# Designing a minibinder for a SWIM domain protein

The target is the zinc finger SWIM domain-containing protein 7 homolog from Dictyosteliales.

Target sequence: MATTINTSNKNTVKLLDILKIIFENNKTNTISEETLLSLYYIFDQTIFASLELIDKELITKYVFQPSNRYFYVVEGRKGAKYMCLIQGDYCSCPSFNFSVLLKSDSVYCKHQISSILAEIISNVKVIEFDDSEYQSQILSIESLSFKTPTHKFQQK

Starting binder sequence: NKRLKEYSKYLEELIDQGPSEEESKEALKELRKRGMSYKNAFYLYIIFEDYLQGKLSPEETKEKIQKFFKKLEQ

The two are predicted to dock like this:
């Protein structure tokens, strides 16, 4: 064991991990209506918000070569952009970060769900970059994450 | 718009025929192929699931379909 970690966090099943398992086991570019309904019972109205992001084609995958590192960029309102690190279980959006501050047991946002769903159904735009651009692209996206009003303000 | 009214009429007529689960899925997949958004197709799928489970009468199902498409026309 390289690090002593709080075992309570490792024993908690995160709801987003269900999506990651479906994605990892998915051998088709489709998701059945039955599976989507099951996800709806888990994530409720967030599923509809996630599907809307896919419908509006607001999700882009940034892939960096030759390392094959990647993250998703999800477009928000008024030029905002959010970065989702699926393997790091992180999103730069206000909703995700506020949930972390509240120490919620199941921290996720529509941007993470939408990015995974878009990958499952092969409906994601891809832009390739050189690895030397990795840090500059992260900084660029994060600077755009804090320029919008919080969506918790119930603005739509 | 005229296309949304055609979709509503098509689904309402399908309900009148007493569709199976597979017939219902195929109809919604066809509308998806014709450009219906993932969000809207999934919403309609939930309505059809309620019908197939006996939670909605044919008339209640058609009313929900009509209201859904009327809202989209707004």
């Amino acid at each position: 064991m390289a690090t002593t970690i709080n075992t309570s966090n490792k024993n908690t099943v995160k709801l987003l991990d269900i999506l990651k398992i479906i994605f990892e086991n998915n051998k088709t570019n489709t998701i059945s209506e039955e599976t989507l309904l099951s996800l709806y019972y888990i994530f409720d109205q967030t599923i509809f918000a996630s599907l809307e992001l896919i419908d509006k084609e607001l999700i882009t995958k940034y892939v960096f070569q030759p390392s094959n590192r990647y993250f998703y960029v999800v477009e928000g309102r008024k030029g905002a952009k959010y970065m989702c690190l699926i393997q790091g279980d992180y999103c730069s959006c206000p909703s995700f970060n506020f949930s972390v501050l509240l120490k919620s047991d199941s921290v996720y946002c529509k941007h993470q769900i939408s990015s995974i769903l878009a990958e499952i159904i092969s409906n994601v735009k891809v832009i390739e970059f050189d690895d030397s651009e990795y840090q500059s692209q992260i900084l660029s996206i994060e600077s755009l994450s804090f320029k919008t009003p919080t969506h918790k303000f119930q603005q739509k | 718009n005229k296309r949304l009214k055609e979709y509503s009429k098509y689904l309402e007529e399908l309900i009148d025929q007493g569709p199976s689960e597979e017939e219902s899925k195929e109809a919604l997949k066809e509308l998806r192929k014709r450009g219906m958004s993932y969000k809207n197709a999934f919403y309609l799928y939930i309505i059809f699931e309620d019908y197939l489970q006996g939670k909605l009468s044919p008339e209640e199902t058609k009313e929900k379909i009509q209201k859904f498409f009327k809202k989209l026309e707004q």

All structures and effects on binding described here are computed, not measured.

## Helix 3 and the loop leading into it

Trial 1. What does Phe42→Pro do in the binder's helix 3?

Prediction: The variant is predicted to bind much more weakly. Phe42 nestles among the target's hydrophobic Leu36, Leu37, Tyr40, Ile47, Phe48 and Leu51, whereas proline yields no reliable model of the complex. It probably both empties this patch and distorts the helix.

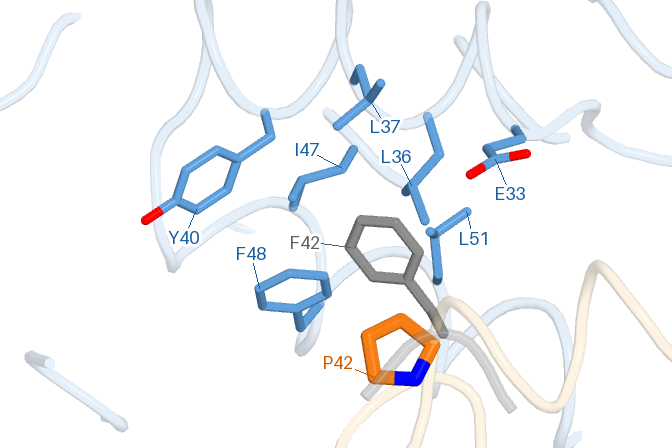
Phe42→Pro, with the old side chain in gray, the new one in orange and target residues, including Leu37, Tyr40 and Phe48, in blue. Throughout, dashed lines are the polar contacts of just the one model drawn; the text counts only contacts that most of the models share.

Trial 2. How does Tyr45→Arg fare, one turn further along?

Prediction: Predicted affinity falls sharply. Tyr45 rests against the target's Glu33 and Leu37; with arginine, the binder cannot be placed with confidence. Arginine could in principle pair with the glutamate, but a flat ring likely covers this surface better.

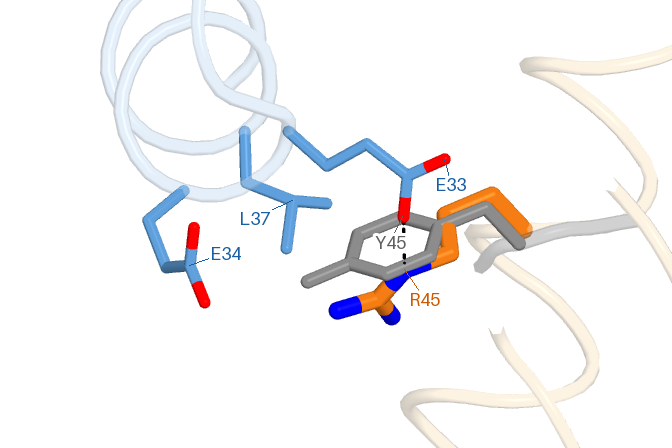
Tyr45→Arg beside target Glu33, Glu34 and Leu37.

Trial 3. What follows from Ser37→Ala, in the loop before helix 3?

Prediction: The swap is computed to be unfavorable. Both residues touch the target's Asp55, but binder Tyr38 stops packing against target Ile54 and Asp55. A new salt bridge from binder Arg32 to target Glu33 does not compensate. Serine often caps the start of a helix, so its hydroxyl may help position the next residue.

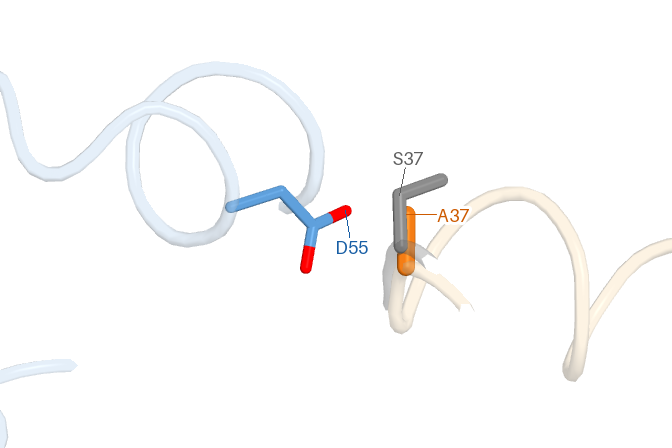
Ser37→Ala next to target Asp55.

Trial 4. What is the effect of Lys39→Asn, early in helix 3?

Prediction: The variant scores far below the starting design, which is still the best design so far. Lys39 forms a salt bridge with the target's Glu52 and a backbone hydrogen bond to its Asp55. Asparagine gives no dependable binding arrangement. Short and neutral, it presumably cannot replace a positive charge beside these acidic residues.

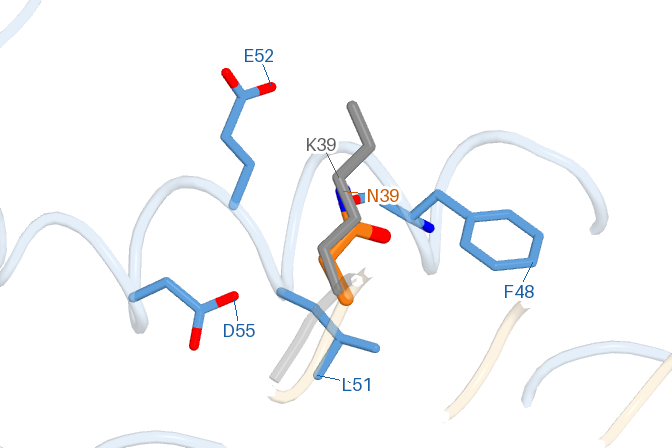
Lys39→Asn with target Phe48, Leu51, Glu52 and Asp55.

Trial 5. And Tyr38→Met, at the start of the same helix?

Prediction: This variant is predicted to bind much more tightly, and it becomes the best design so far. Tyrosine lies against the target's Ile54, Asp55 and Ile121. Methionine trades Ile54 for Leu51 and keeps the rest, including the backbone hydrogen bond to Asp55. Its flexible, nonpolar chain may fit this spot better than a rigid ring.

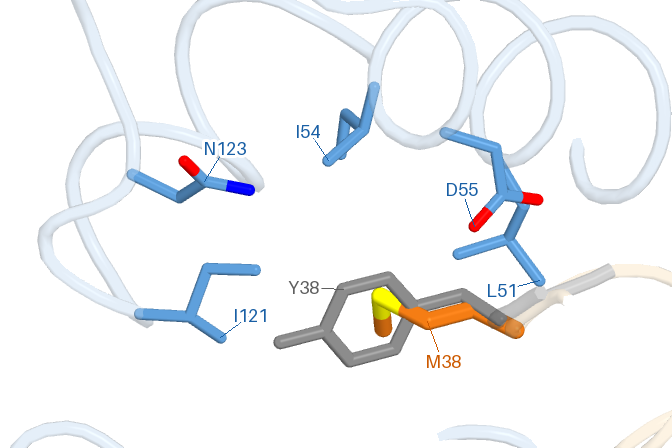
Tyr38→Met among target Leu51, Ile54, Asp55, Ile121 and Asn123.

Trial 6. With Met38 in place, what does Phe42→Lys do?

Prediction: The swap is predicted to be severely damaging. The ring's hydrophobic contacts give way to a complex too uncertain to interpret. The likely cause is the cost of burying a charge among the target's nonpolar side chains.

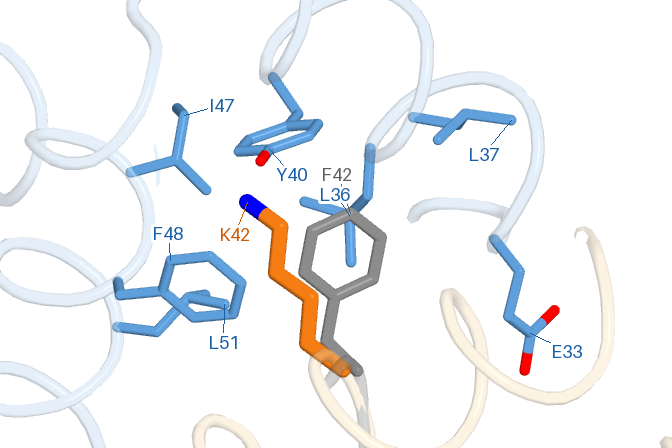
Phe42→Lys, laid onto the earlier design's pose, with target residues including Leu36, Tyr40, Phe48 and Leu51.

## The flanks of the interface and beyond

Trial 7. How does the binder respond to Lys29→Arg in helix 2?

Prediction: Predicted affinity rises, and Arg29 joins Met38 in the best design so far. Lysine has no lasting contact with the target, while arginine forms a salt bridge with its Glu33. Binder Glu49 also settles against target Leu37. Since the charge is unchanged, arginine's longer reach and broader hydrogen-bonding group probably make the difference.

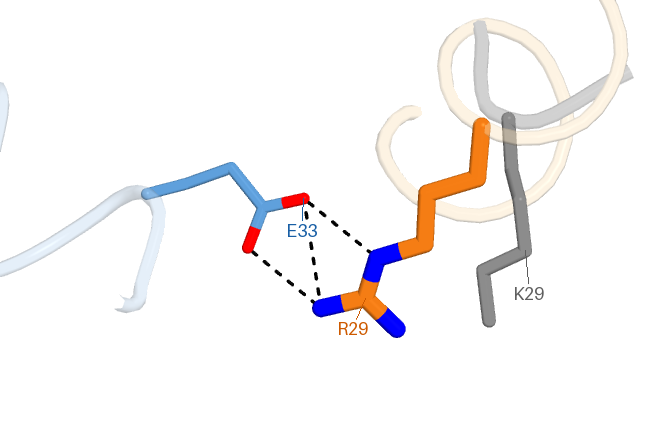
Lys29→Arg with target Glu33.

Trial 8. What comes of Ile46→Val in helix 3?

Prediction: The swap is predicted to be tolerated, with no clear gain, so Ile46 stays. Isoleucine touches the target's Tyr40 and Phe48, and the smaller valine reaches only Tyr40. This position's contact with Phe48 therefore seems dispensable.

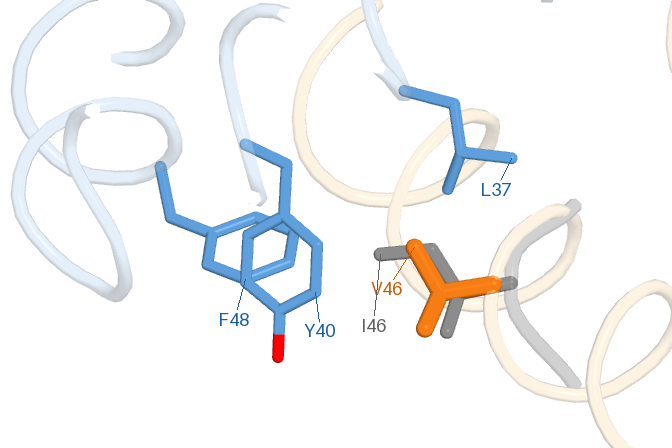
Ile46→Val near target Leu37, Tyr40 and Phe48.

Trial 9. What about Gly18→Asn, in the loop between helices 1 and 2?

Prediction: The variant scores about level with the best design so far and is not kept. Neither residue engages the target steadily. Binder Glu49 loses its contact with target Leu37, which suggests that this contact contributes little.

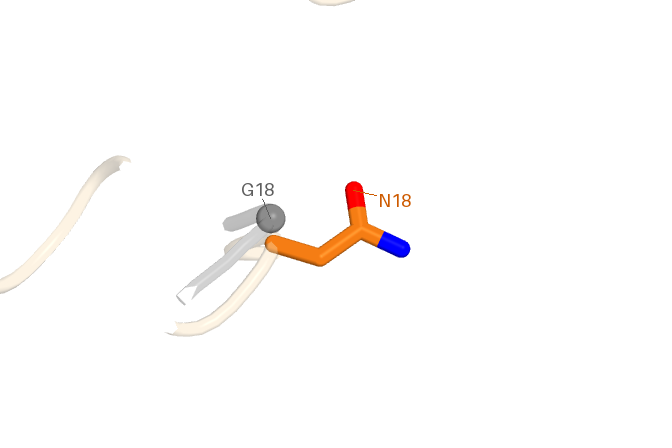
Gly18→Asn, with no target residue close enough to draw.

Trial 10. What does Lys5→Arg do in helix 1?

Prediction: Predicted affinity is essentially unchanged, and Lys5 remains. Neither side chain holds a contact with the target. The same exchange helps at position 29, apparently because an acidic partner is within reach there.

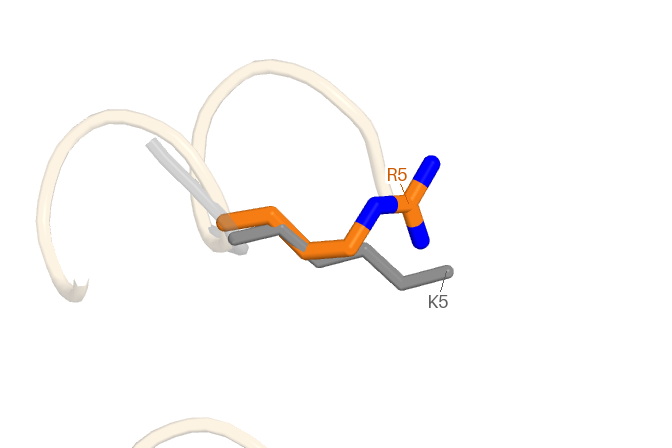
Lys5→Arg, with no target residue near enough to show.

## The contact faces of helices 2 and 3

Trial 11. How does Tyr43→His fare in helix 3?

Prediction: The swap is computed to be neutral and is not carried forward. Histidine leans on the target's Phe48 as tyrosine does, so the smaller ring appears sufficient.

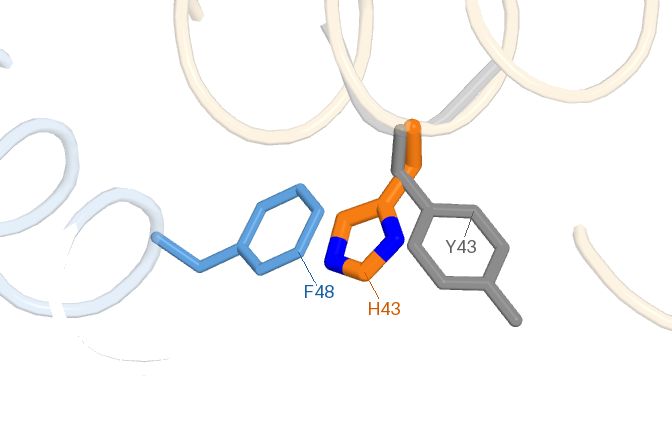
Tyr43→His beside target Phe48.

Trial 12. What happens with Lys25→Asn in helix 2?

Prediction: The variant is predicted to bind more weakly. Lys25 lies against the target's Glu33 and forms a salt bridge with its Glu34, while asparagine sustains neither contact. Losing both length and positive charge beside this acidic pair plausibly explains the drop.

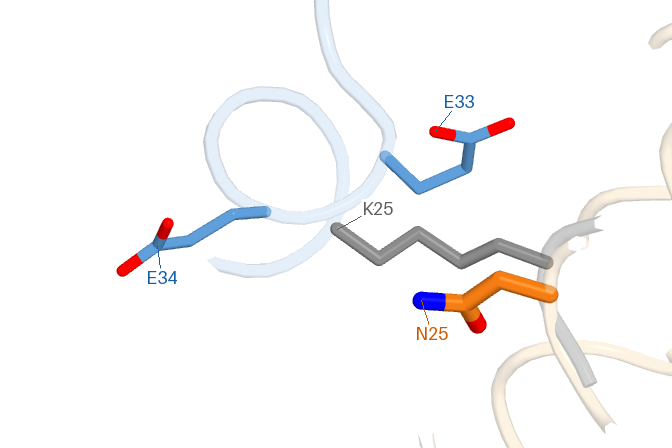
Lys25→Asn with target Glu33 and Glu34.

Trial 13. What does the charge reversal Glu49→Arg do, later in helix 3?

Prediction: It scores about the same as the best design so far, which keeps Glu49. Either side chain touches the target's Leu37. Leucine offers no charge to pair with, which may be why the sign matters little here.

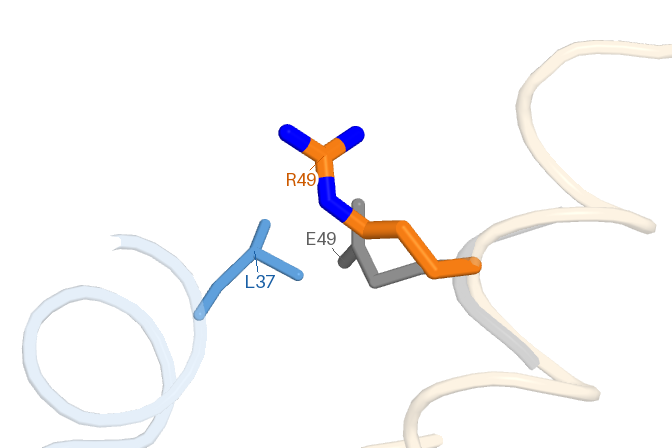
Glu49→Arg next to target Leu37.

Trial 14. Returning to binder position 43, what is the effect of Tyr43→Lys?

Prediction: The swap is predicted to be tolerated but brings no advantage, so Tyr43 stays. Lysine still meets the target's Phe48, presumably through its hydrocarbon stem, so a ring seems unnecessary. Packing of binder Lys39 against target Glu52 and of binder Tyr45 against target Leu37 is lost without an evident net cost.

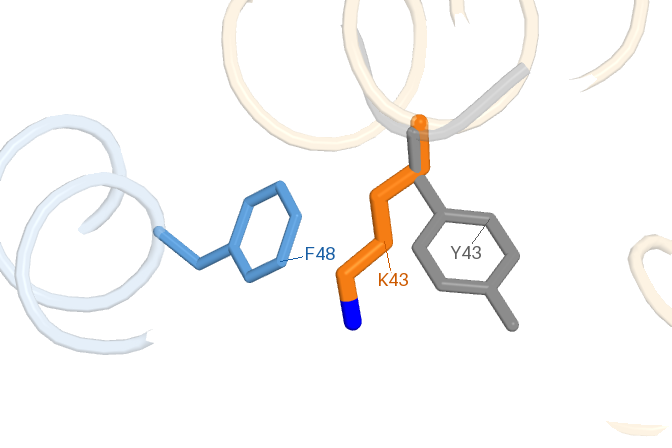
Tyr43→Lys beside target Phe48.

Trial 15. What follows from Arg29→Glu in helix 2?

Prediction: Predicted affinity falls, and Arg29 is retained. The salt bridge to the target's Glu33 disappears, and glutamate finds no stable partner. Binder Lys25 also slips off target Glu33, and binder Glu49 off target Leu37. Like charges may repel here, and of the residues tried at this position only arginine holds the bridge.

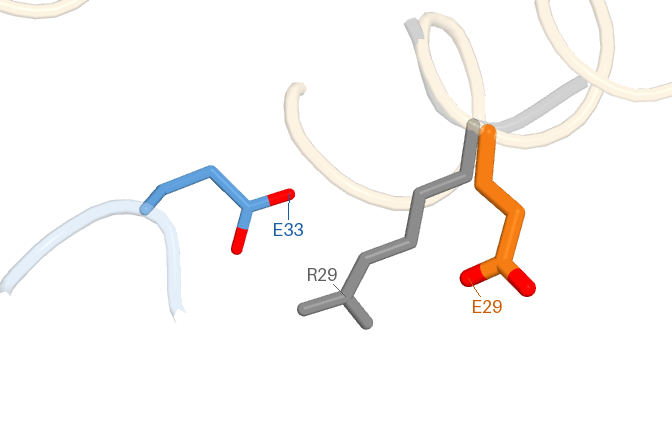
Arg29→Glu with target Glu33.

Trial 16. How does Phe42→Met fare in helix 3?

Prediction: The swap is computed to be strongly unfavorable. Methionine keeps the contacts with target Leu36, Tyr40, Ile47, Phe48 and Leu51 but misses Leu37, and binder Met38 loses target Ile121. Gains elsewhere do not offset this: binder Lys25 packs against target Glu34, and binder Arg32 forms a salt bridge with target Glu33 and a hydrogen bond to the backbone of target Ile31. The contacts alone hardly explain so large a drop, but the broad phenyl ring may fill the patch in a way that a slender chain cannot.

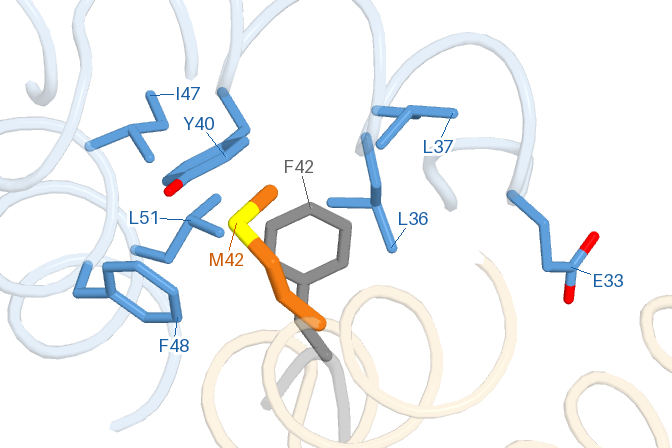
Phe42→Met among target residues including Leu36, Leu37, Tyr40, Ile47, Phe48 and Leu51.

## The interface as a whole

The best design overall carries Tyr38→Met and Lys29→Arg. It is predicted to bind much more tightly than the starting design, and its interface is modelled with confidence.

Final binder sequence: NKRLKEYSKYLEELIDQGPSEEESKEALRELRKRGMSMKNAFYLYIIFEDYLQGKLSPEETKEKIQKFFKKLEQ

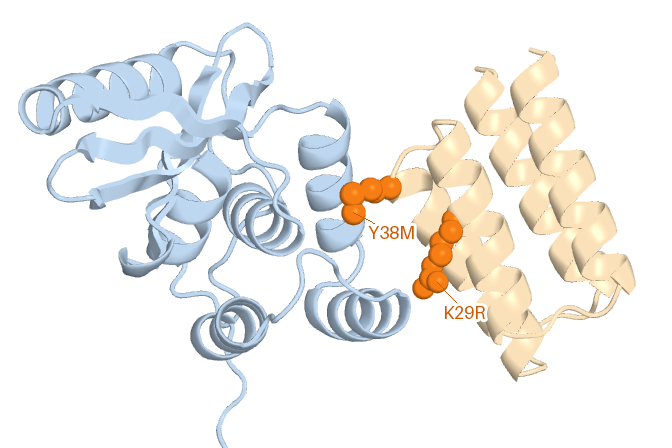
The final complex, with the target in pale blue, the binder in pale orange and the side chains that differ from the start as orange spheres.

The predictions favor a hydrophobic center on binder helix 3. Phe42 covers the target's patch of Leu36, Leu37, Tyr40, Ile47, Phe48 and Leu51. On one side of it, flexible Met38 is preferred to tyrosine near target Leu51 and Ile121. On the other, the ring of Tyr45 lies over target Glu33 and Leu37.

Around this center, they favor long, positive binder side chains facing the target's acidic residues: Lys39 with Glu52, Lys25 with Glu34 and Arg29 with Glu33. Serine is preferred to alanine at binder position 37. Positions 43, 46 and 49 touch the target but accept the swaps tried, as do positions 5 and 18 away from the interface.

The predictions argue against replacing binder Phe42, even with hydrophobic methionine, and against arginine at 45, asparagine at 25 or 39, or a negative charge at 29.